The target was a KTSC domain-containing protein from Chlamydiales bacterium 38-26.

Target sequence: MENRKSITCGIGFADSEALSFKSDKDTVTVYLQAWNGVILKIEFIDYLCFFNLNTQYISDLCENSTGDLLQKVLDRHYQEIPFDHGYKLYQFIDISDDPVTEIVCKNLLITDVKDYP

Starting antibody Fv, with VH and VL each numbered sequentially: VH: EVQLVESGGGLVKPGGSLRLSCAASGFTISDKSMSWVRQTPEKRLEWVATIYGPKGFTYFPDSVQGRFTISRDNAKNSLYLQMNSLRAEDTAVYYCARQIVSLTEPKFASWGQGTTVTVSS VL: DIVMTQTPLSLSVTPGQPASISCKSSQSLVDYQGRNYLNWYLQKPGQSPQLLIYLNTNRASGVPDRFSGSGSGTDFTLKISRVEAEDVGVYYCLQTMEPPHTFGGGTKVEIK

Co-folded model of the target and the binder:
């Protein structure tokens, strides 16, 4: 909570509906329909961990530089964790302010798409 | 090409009502985000209302919330602004605009020529 | 609400000389990917506003390259490298970061 920082992208995540959470070996892709009808495509490339409760409604998307899941994933990934490893815990937050989807990744890309695939 | 033509402006007393119309040509408004933006006598621009996408979700700033409503008539390819409980500060030129709601190219793209609303006793 | 403050209120410019308009926001307009949600509009005398610049640095179609936007976060500048007679009008910045979308107070540019 204290290190949790909302991701800004020019369209707020409040009142968003999750359309899908998809993953393959290299990428997690999330499609959200924002409050204003825009469909957001959110990609996490080269992720280390993907935890998903498959929740329908999302109130926020945050990054966090600390957390038990992040630490556990880093301990598994590295023999000695670099000071500047660059990984963060990305969290999709529900209306109860709880993280319901979590991805360990260095970065994410947010774009909009005309139609949901 | 794209054209927007506003109408329905006029003189109205405080507390009165007025309905503005915006006829669109060159595109279909039914699935587009459309906005009203007003310009006060002091030349300040103020966003007034938006209707978003095909689902028609609407948004208003606090200054007009509860007094104004926005709607579309797909058969006439027209946008409307119903203004109730009008106040002197609502005096302005009202523009109809196509709003592009996008991460990569957000804008009020096409604007009409405006219609003047004067609210005075 | 995000407050947009433009300076100066007016400019009187000799033809062929540069002009610079400042726009400051009360909150950051940059997203995590580095996009600045700031547009510039020109309203020529007797006309409706027309888009000049979107996302701070992108010229709209048909806008001459003498117009450029710069800055980031909360401080933005529109520059006109050589002002021409057709550039006369009122310039507005607009934040598109979050509703309500808010305009600056305008800067009137005149030829002296």
């Amino acid at each position: 909570m204290e290190n949790r920082k909302s991701i800004t992208c020019g369209i707020g995540f409040a009142d968003s509906e999750a359309l899908s959470f998809k993953s393959d070996k290299d990428t997690v892709t999330v499609y959200l329909q924002a409050w204003n009808g825009v469909i957001l495509k959110i990609e996490f490339i080269d992720y280390l961990c993907f935890f998903n409760l498959n929740t329908q409604y999302i109130s926020d998307l945050c990054e966090n530089s600390t957390g038990d899941l992040l630490q556990k994933v880093l301990d598994r990934h590295y023999q000695e964790i670099p000071f500047d490893h660059g990984y963060k815990l990305y969290q999709f937050i529900d209306i109860s302010d709880d993280p319901v989807t979590e991805i360990v990744c260095k970065n994410l890309l947010i774009t909009d798409v005309k139609d949901y695939p | 090409e794209v054209q927007l033509v506003e109408s329905g402006g006029g003189l109205v007393k405080p507390g009165g009502s007025l309905r503005l119309s915006c006829a669109a040509s060159g595109f279909t408004i039914s699935d587009k985000s459309m906005s009203w933006v007003r310009q006060t006598p002091e030349k300040r621009l103020e966003w007034v209302a938006t209707i978003y996408g095909p689902k028609g979700f609407t948004y208003f700033p606090d200054s007009v919330q509860g007094r104004f409503t926005i709607s579309r008539d797909n058969a006439k390819n027209s946008l409307y602004l119903q203004m109730n409980s009008l106040r002197a500060e609502d005096t302005a030129v009202y523009y109809c605009a196509r709003q592009i709601v996008s991460l990569t190219e957000p804008k009020f793209a096409s604007w009409g020529q405006g219609t003047t609303v004067t609210v005075s006793s | 609400d995000i407050v947009m403050t433009q300076t100066p209120l007016s400019l009187s410019v000799t033809p062929g000389q540069p002009a610079s308009i400042s726009c400051k926001s009360s909150q950051s307009l940059v997203d995590y990917q580095g996009r600045n949600y700031l547009n510039w509009y020109l309203q020529k005398p007797g006309q409706s506003p027309q888009l000049l610049i979107y996302l701070n640095t992108n010229r709209a179609s048909g806008v001459p390259d003498r117009f450029s936007g710069s800055g980031s976060g909360t401080d933005f500048t529109l520059k006109i490298s050589r002002v021409e007679a057709e550039d006369v009008g009122v310039y507005y910045c607009l934040q598109t970061m979050e509703p309500p979308h808010t305009f600056g107070g305008g800067t009137k540019v005149e030829i002296k």

All structures and effects below were predicted by computer, and none was measured in a lab.

## Mutant 1: VL D31Y

VL D31, in CDR-L1, rested against target C9. Changing it to tyrosine was predicted to diminish binding sharply, and the mutant could not be placed on the target with confidence. A large ring may not have fitted where the short aspartate met this target loop. The starting design remained the running best.

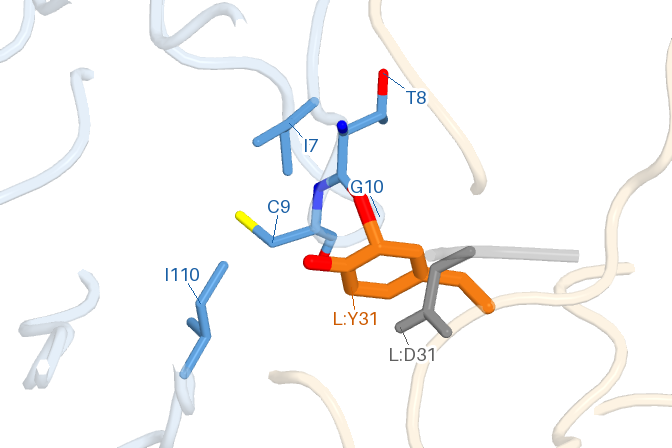
VL D31Y near target I7, T8, C9, G10 and I110, with the old side chain gray, the new one orange and target residues blue. These views use one predicted model apiece and draw its polar contacts as dashes; the text counts only contacts that most of the models share.

## Mutant 2: VL P99A

VL P99, in CDR-L3, lay against target W35. Alanine was predicted to boost binding, making this mutant the running best.

A99 still touched W35, but CDR-L1 rearranged its contacts. VL Y32 traded a hydrogen bond to the backbone of target L108 for one to that of I110. VL Q33 lost its own bond to I110, and VL D31 stopped packing on target C9. Removing the rigid proline may have let the VL loops settle more comfortably.

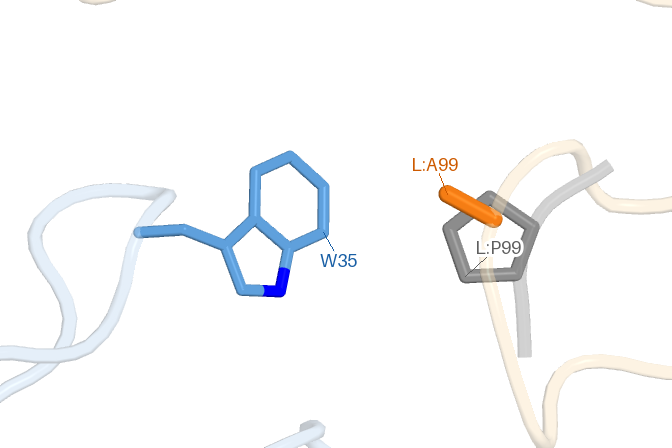
VL P99A beside target W35.

## Mutant 3: VL Y37L

The ring of VL Y37, in CDR-L1, covered target G10. With leucine there, predicted binding diminished greatly and no reliable complex emerged. Glycine leaves its backbone exposed, and a flat ring probably covered that surface better than a shorter, branched side chain could.

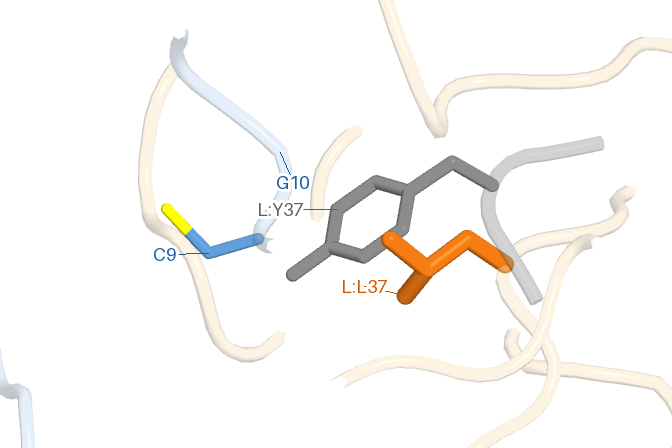
VL Y37L with target C9 and G10.

## Mutant 4: VL Y32W

VL Y32, also in CDR-L1, nestled among target I7, L108 and I110, and hydrogen-bonded to target T8 and the I110 backbone. Tryptophan was predicted to diminish binding severely, leaving the binding mode uncertain. Although it is aromatic too, it is bulkier and lacks the hydroxyl, so it likely could not reproduce both the packing and the hydrogen bonding.

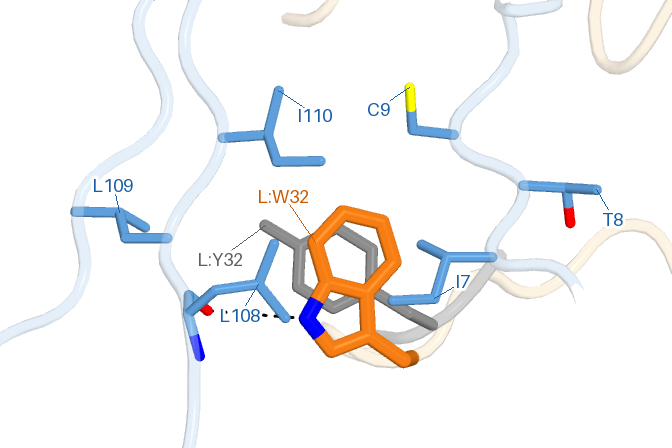
VL Y32W among target I7, T8, C9, L108, L109 and I110.

## Mutant 5: VH Y52R

VH Y52, in CDR-H2, leaned on target W35 and N36. The change to arginine brought a steep predicted drop in binding, with no dependable pose. A flexible, charged side chain was probably a poor substitute for an aromatic ring against the target's tryptophan.

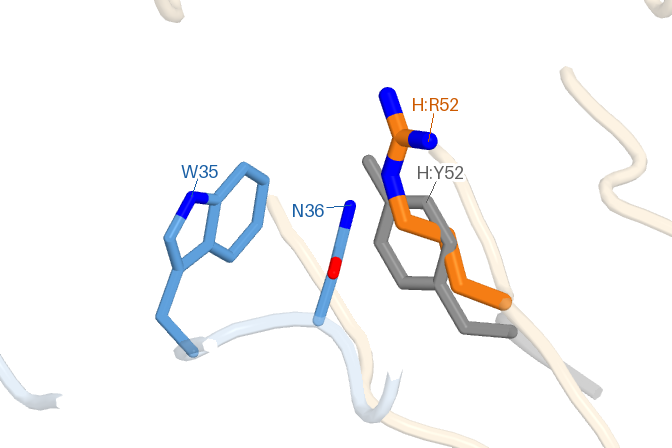
VH Y52R at target W35 and N36, with the mutant overlaid on the earlier design's pose.

## Mutant 6: VH F57L + VH L103R + VL Y37H

VH F57, in CDR-H2, contacted target N36 and G37, and VL Y37 covered target G10. VH L103, in CDR-H3, sat among target C9, G10, I11, L40, I110, T111 and D112. Together the changes were predicted to diminish binding heavily, and no trustworthy complex formed.

Putting arginine into the largely hydrophobic site around L103 was a plausible cause. However, two aromatic contacts were altered as well, so no single change could be blamed.

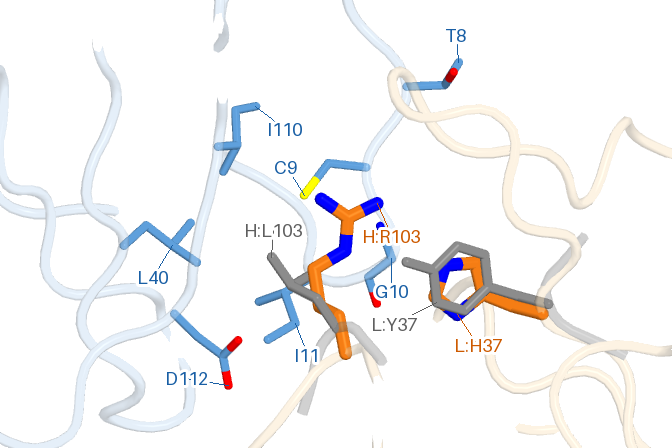
VH L103R and VL Y37H near target T8, C9, G10, I11, L40, I110 and D112, overlaid on the earlier design's pose.

## Mutant 7: VH G53N

VH G53, in CDR-H2, made no consistent contact with the target. Asparagine gave a predicted boost in binding and was carried forward into the running best. It made no consistent contact either, so the contacts did not explain the gain. It may have steadied the loop bearing VH Y52 and F57.

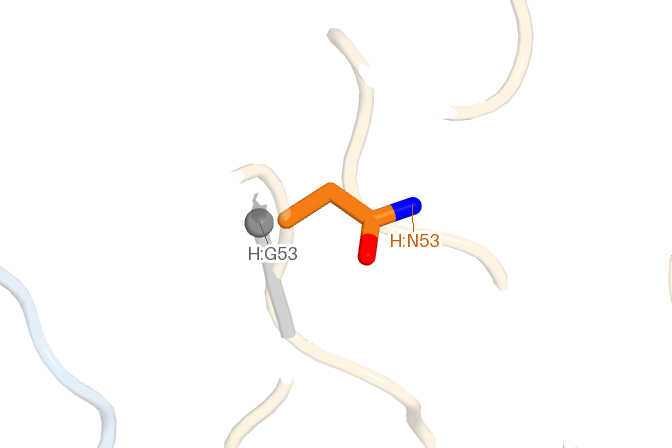
VH G53N, with no target residue near enough to be drawn.

## Mutant 8: VH Q99E

VH Q99, at the base of CDR-H3, did not reliably reach the target. Glutamate was predicted to diminish binding strongly, and the mutant was set aside.

E99 also stayed off the target. Elsewhere, VH K55 gained a salt bridge with target E17 and a hydrogen bond and packing with target Q33. Meanwhile VH L103 lost target G10, and VL Y32 lost a backbone hydrogen bond to target T8. The new charge may have shifted the loops in this background, at a cost the added polar contacts did not repay.

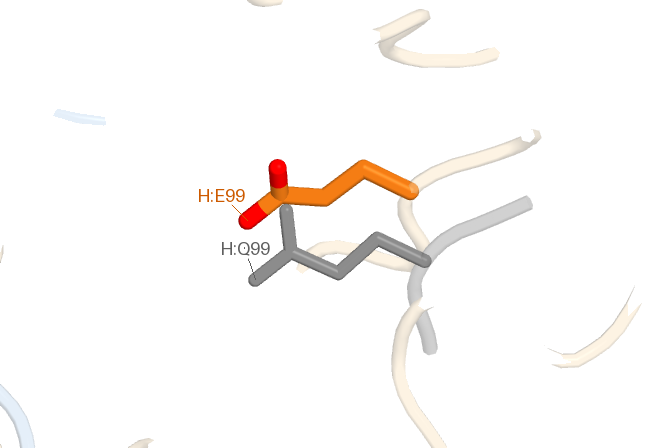
VH Q99E, with no target residue within drawing distance.

## Mutant 9: VH Y52R

VH Y52R was tried again, now next to VH N53, with the tyrosine still resting on target W35 and N36. Predicted binding again diminished drastically, and the complex was unresolved. The same result in two backgrounds strengthened the inference that the ring mattered.

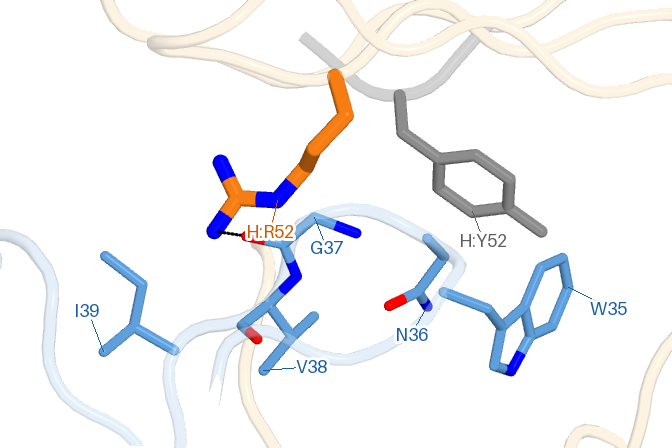
VH Y52R near target W35, N36, G37, V38 and I39.

## Mutant 10: VH N53G + VH F57Y + VH Q99P

VH F57 lay across target Q33, N36 and G37, while VH N53 and Q99 had no lasting target contacts. This combination was predicted to diminish binding greatly and yielded no convincing pose. It undid the favorable change at VH 53 and put a proline where it could distort CDR-H3. Either might have contributed, and the effect of F57Y could not be separated out.

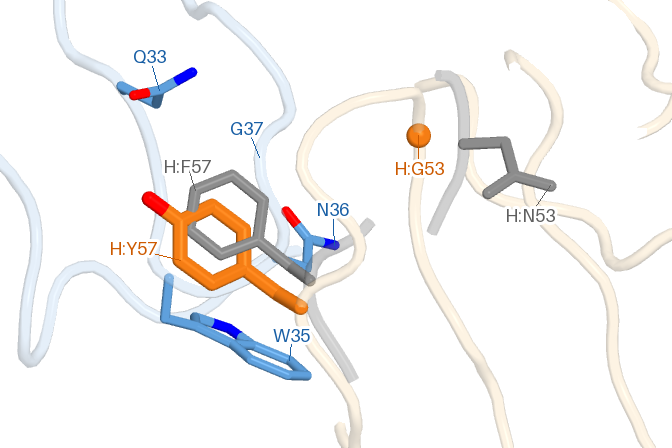
VH F57Y and N53G with target Q33, W35, N36 and G37.

## Mutant 11: VH P54D

VH P54, in CDR-H2, had no regular contact with the target. A boost in binding was predicted for aspartate, and the mutant became the running best. D54 did not engage the target either, leaving the gain unexplained by contacts. Aspartate often suits tight turns and may have favored a useful loop shape.

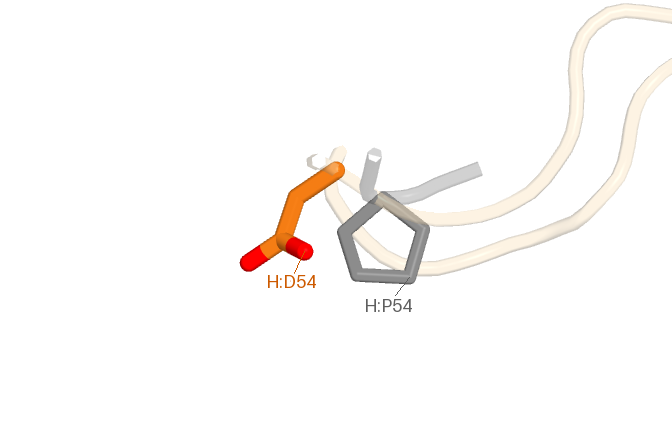
VH P54D, too far from the target for any of its residues to be drawn.

## Mutant 12: VH S33A + VH Q99E + VL V30L

VH S33, in CDR-H1, and VH Q99 had no stable target contacts, and VL V30, in CDR-L1, only grazed target T8. The three changes were predicted to diminish binding substantially.

VH A33 and E99 stayed off the target, while the VL L30 backbone hydrogen-bonded to T8. VH L103 gained target L40, and VL Y32 and Y37 gained contacts with target C9, although VL M97 lost its own. As in mutant 8, VH L103 lost target G10 and VL Y32 lost a backbone bond to T8. That resemblance pointed toward Q99E without isolating it.

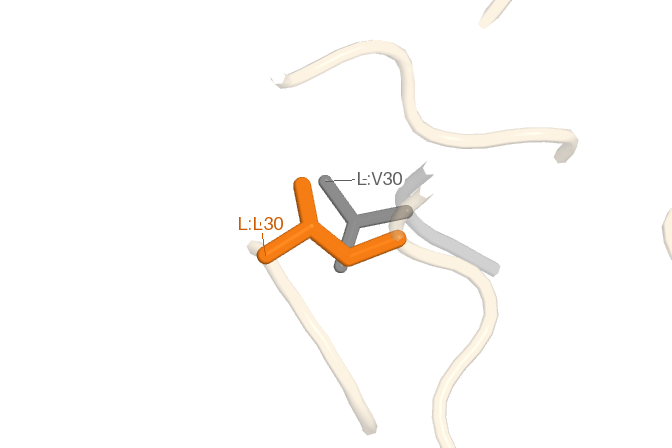
VL V30L, with no target residue close enough to show.

## Mutant 13: VH F57Y + VH Q99E + VH A109E

VH F57 spanned target Q33, W35, N36 and G37. VH Q99 and A109, both in CDR-H3, made no persistent target contact. The set was predicted to boost binding, and all three changes entered the running best.

Y57 kept the ring's packing and added a hydrogen bond to target Q33, while neither glutamate steadily touched the target. That bond was the most visible explanation, but F57Y was never tested alone. Q99E had appeared in two much poorer mutants, so its effect apparently depended on the surrounding sequence or was outweighed here.

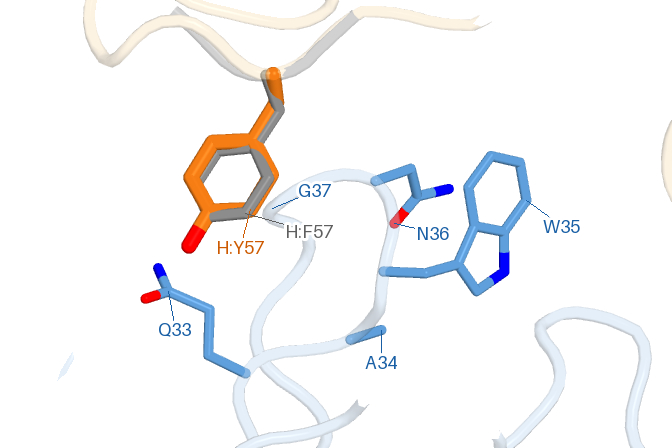
VH F57Y against target Q33, A34, W35, N36 and G37.

## Mutant 14: VH Y57R

VH Y57 hydrogen-bonded to target Q33 and packed on Q33, W35, N36 and G37. Arginine was predicted to diminish binding by a wide margin.

R57 bonded to the W35 backbone but packed only on N36. Farther away, VL V30 lost its backbone bond to target T8, and VL Y32 lost its hold on target I110. New contacts from VH D54, VH S102 and VL D31 did not compensate. The broad ring seemed to help seat the whole Fv.

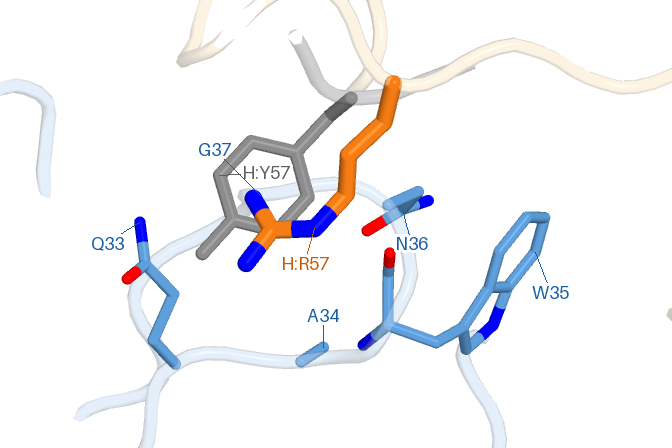
VH Y57R alongside target Q33, A34, W35, N36 and G37.

## Mutant 15: VH N53S + VH Y59P + VL D31Y

VH N53 brushed target N36 and G37, and VH Y59, in CDR-H2, packed on target W35. VL D31 lightly touched target T8, C9 and G10. Predicted binding diminished sharply with these changes, and no credible pose was found. D31Y had already done this alone, while proline at VH 59 removed a ring from W35 and could have disrupted its own strand. Their shares remained unknown.

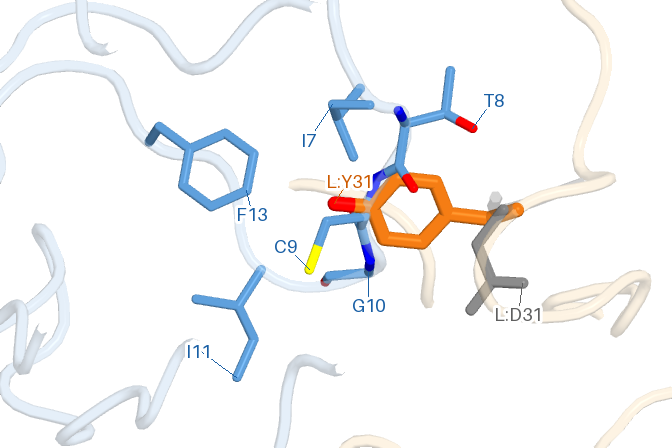
VL D31Y near target I7, T8, C9, G10, I11 and F13, with the mutant superimposed on the earlier design's pose.

## Mutant 16: VH L103I

VH L103 packed on target C9, G10, I11, I110, T111 and D112, and its backbone hydrogen-bonded to D112. Isoleucine was predicted to diminish binding, though less than the other unfavorable changes.

I103 kept the backbone bond and reached target L40, but lost C9 and G10. Its VH neighbors gained contacts, V101 with target V38 and both S102 and T104 with D112. However, VH Y57 let go of target Q33 and VL V30 lost its bond to target T8. Branching closer to the backbone probably changed the fit, so hydrophobicity alone was not enough.

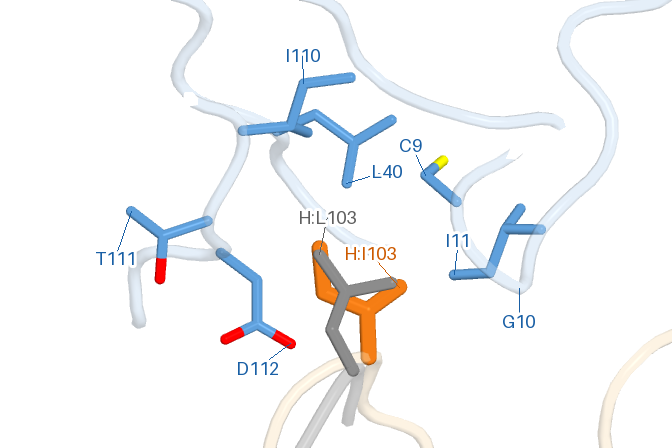
VH L103I among target C9, G10, I11, L40, I110, T111 and D112.

## Mutant 17: VH N53Y

VH N53 made only glancing contact with target N36 and G37. Tyrosine was predicted to diminish binding considerably. Y53 found no steady contact, and VH Y57 lost its packing and hydrogen bond with target Q33, which bonded to VH K55 instead. The bulky ring may have pushed CDR-H2 out of position.

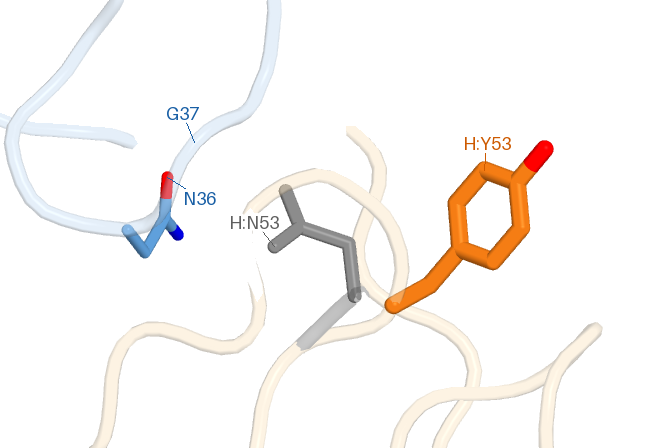
VH N53Y near target N36 and G37.

## The best design and what the target favored

Mutant 13 was the best overall, carrying VL P99A + VH G53N + VH P54D + VH F57Y + VH Q99E + VH A109E. Its interface was modelled with confidence, and its predicted binding was far better than that of the starting design.

Final sequence: VH: EVQLVESGGGLVKPGGSLRLSCAASGFTISDKSMSWVRQTPEKRLEWVATIYNDKGYTYFPDSVQGRFTISRDNAKNSLYLQMNSLRAEDTAVYYCAREIVSLTEPKFESWGQGTTVTVSS VL: DIVMTQTPLSLSVTPGQPASISCKSSQSLVDYQGRNYLNWYLQKPGQSPQLLIYLNTNRASGVPDRFSGSGSGTDFTLKISRVEAEDVGVYYCLQTMEAPHTFGGGTKVEIK

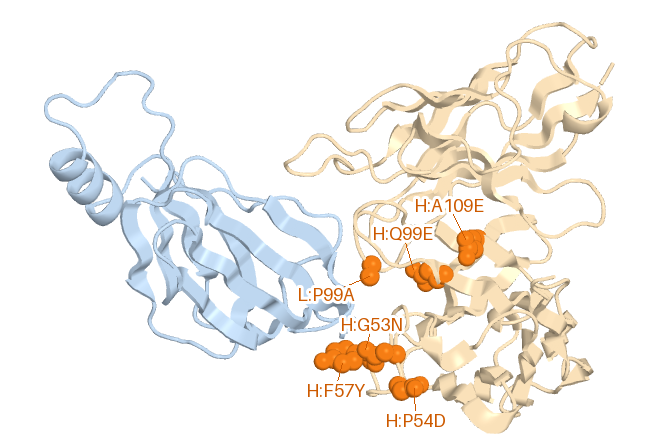
The final complex, with the target pale blue, the binder pale orange and side chains that differ from the start as orange spheres.

The predictions favored aromatic rings against the target segment from Q33 to G37, supplied by tyrosines at VH 52, 57 and 59, with a small alanine at VL 99 beside target W35. They favored leucine at VH 103, reaching both target C9 to I11 and I110 to D112. On the VL side, they favored tyrosine at 32 for the hydrophobic patch of target I7, L108 and I110 and its nearby hydrogen bonds, and tyrosine at 37 over target G10. Just outside the main contacts, small polar residues suited VH 53 and 54.

The changes to avoid, by these predictions, were arginine at VH 52 or 57, tyrosine at VH 53 or VL 31, and leucine at VL 37. Even the conservative VL Y32W and VH L103I were disfavored, and VH Q99E was acceptable only together with VH F57Y and A109E among the mutants tried.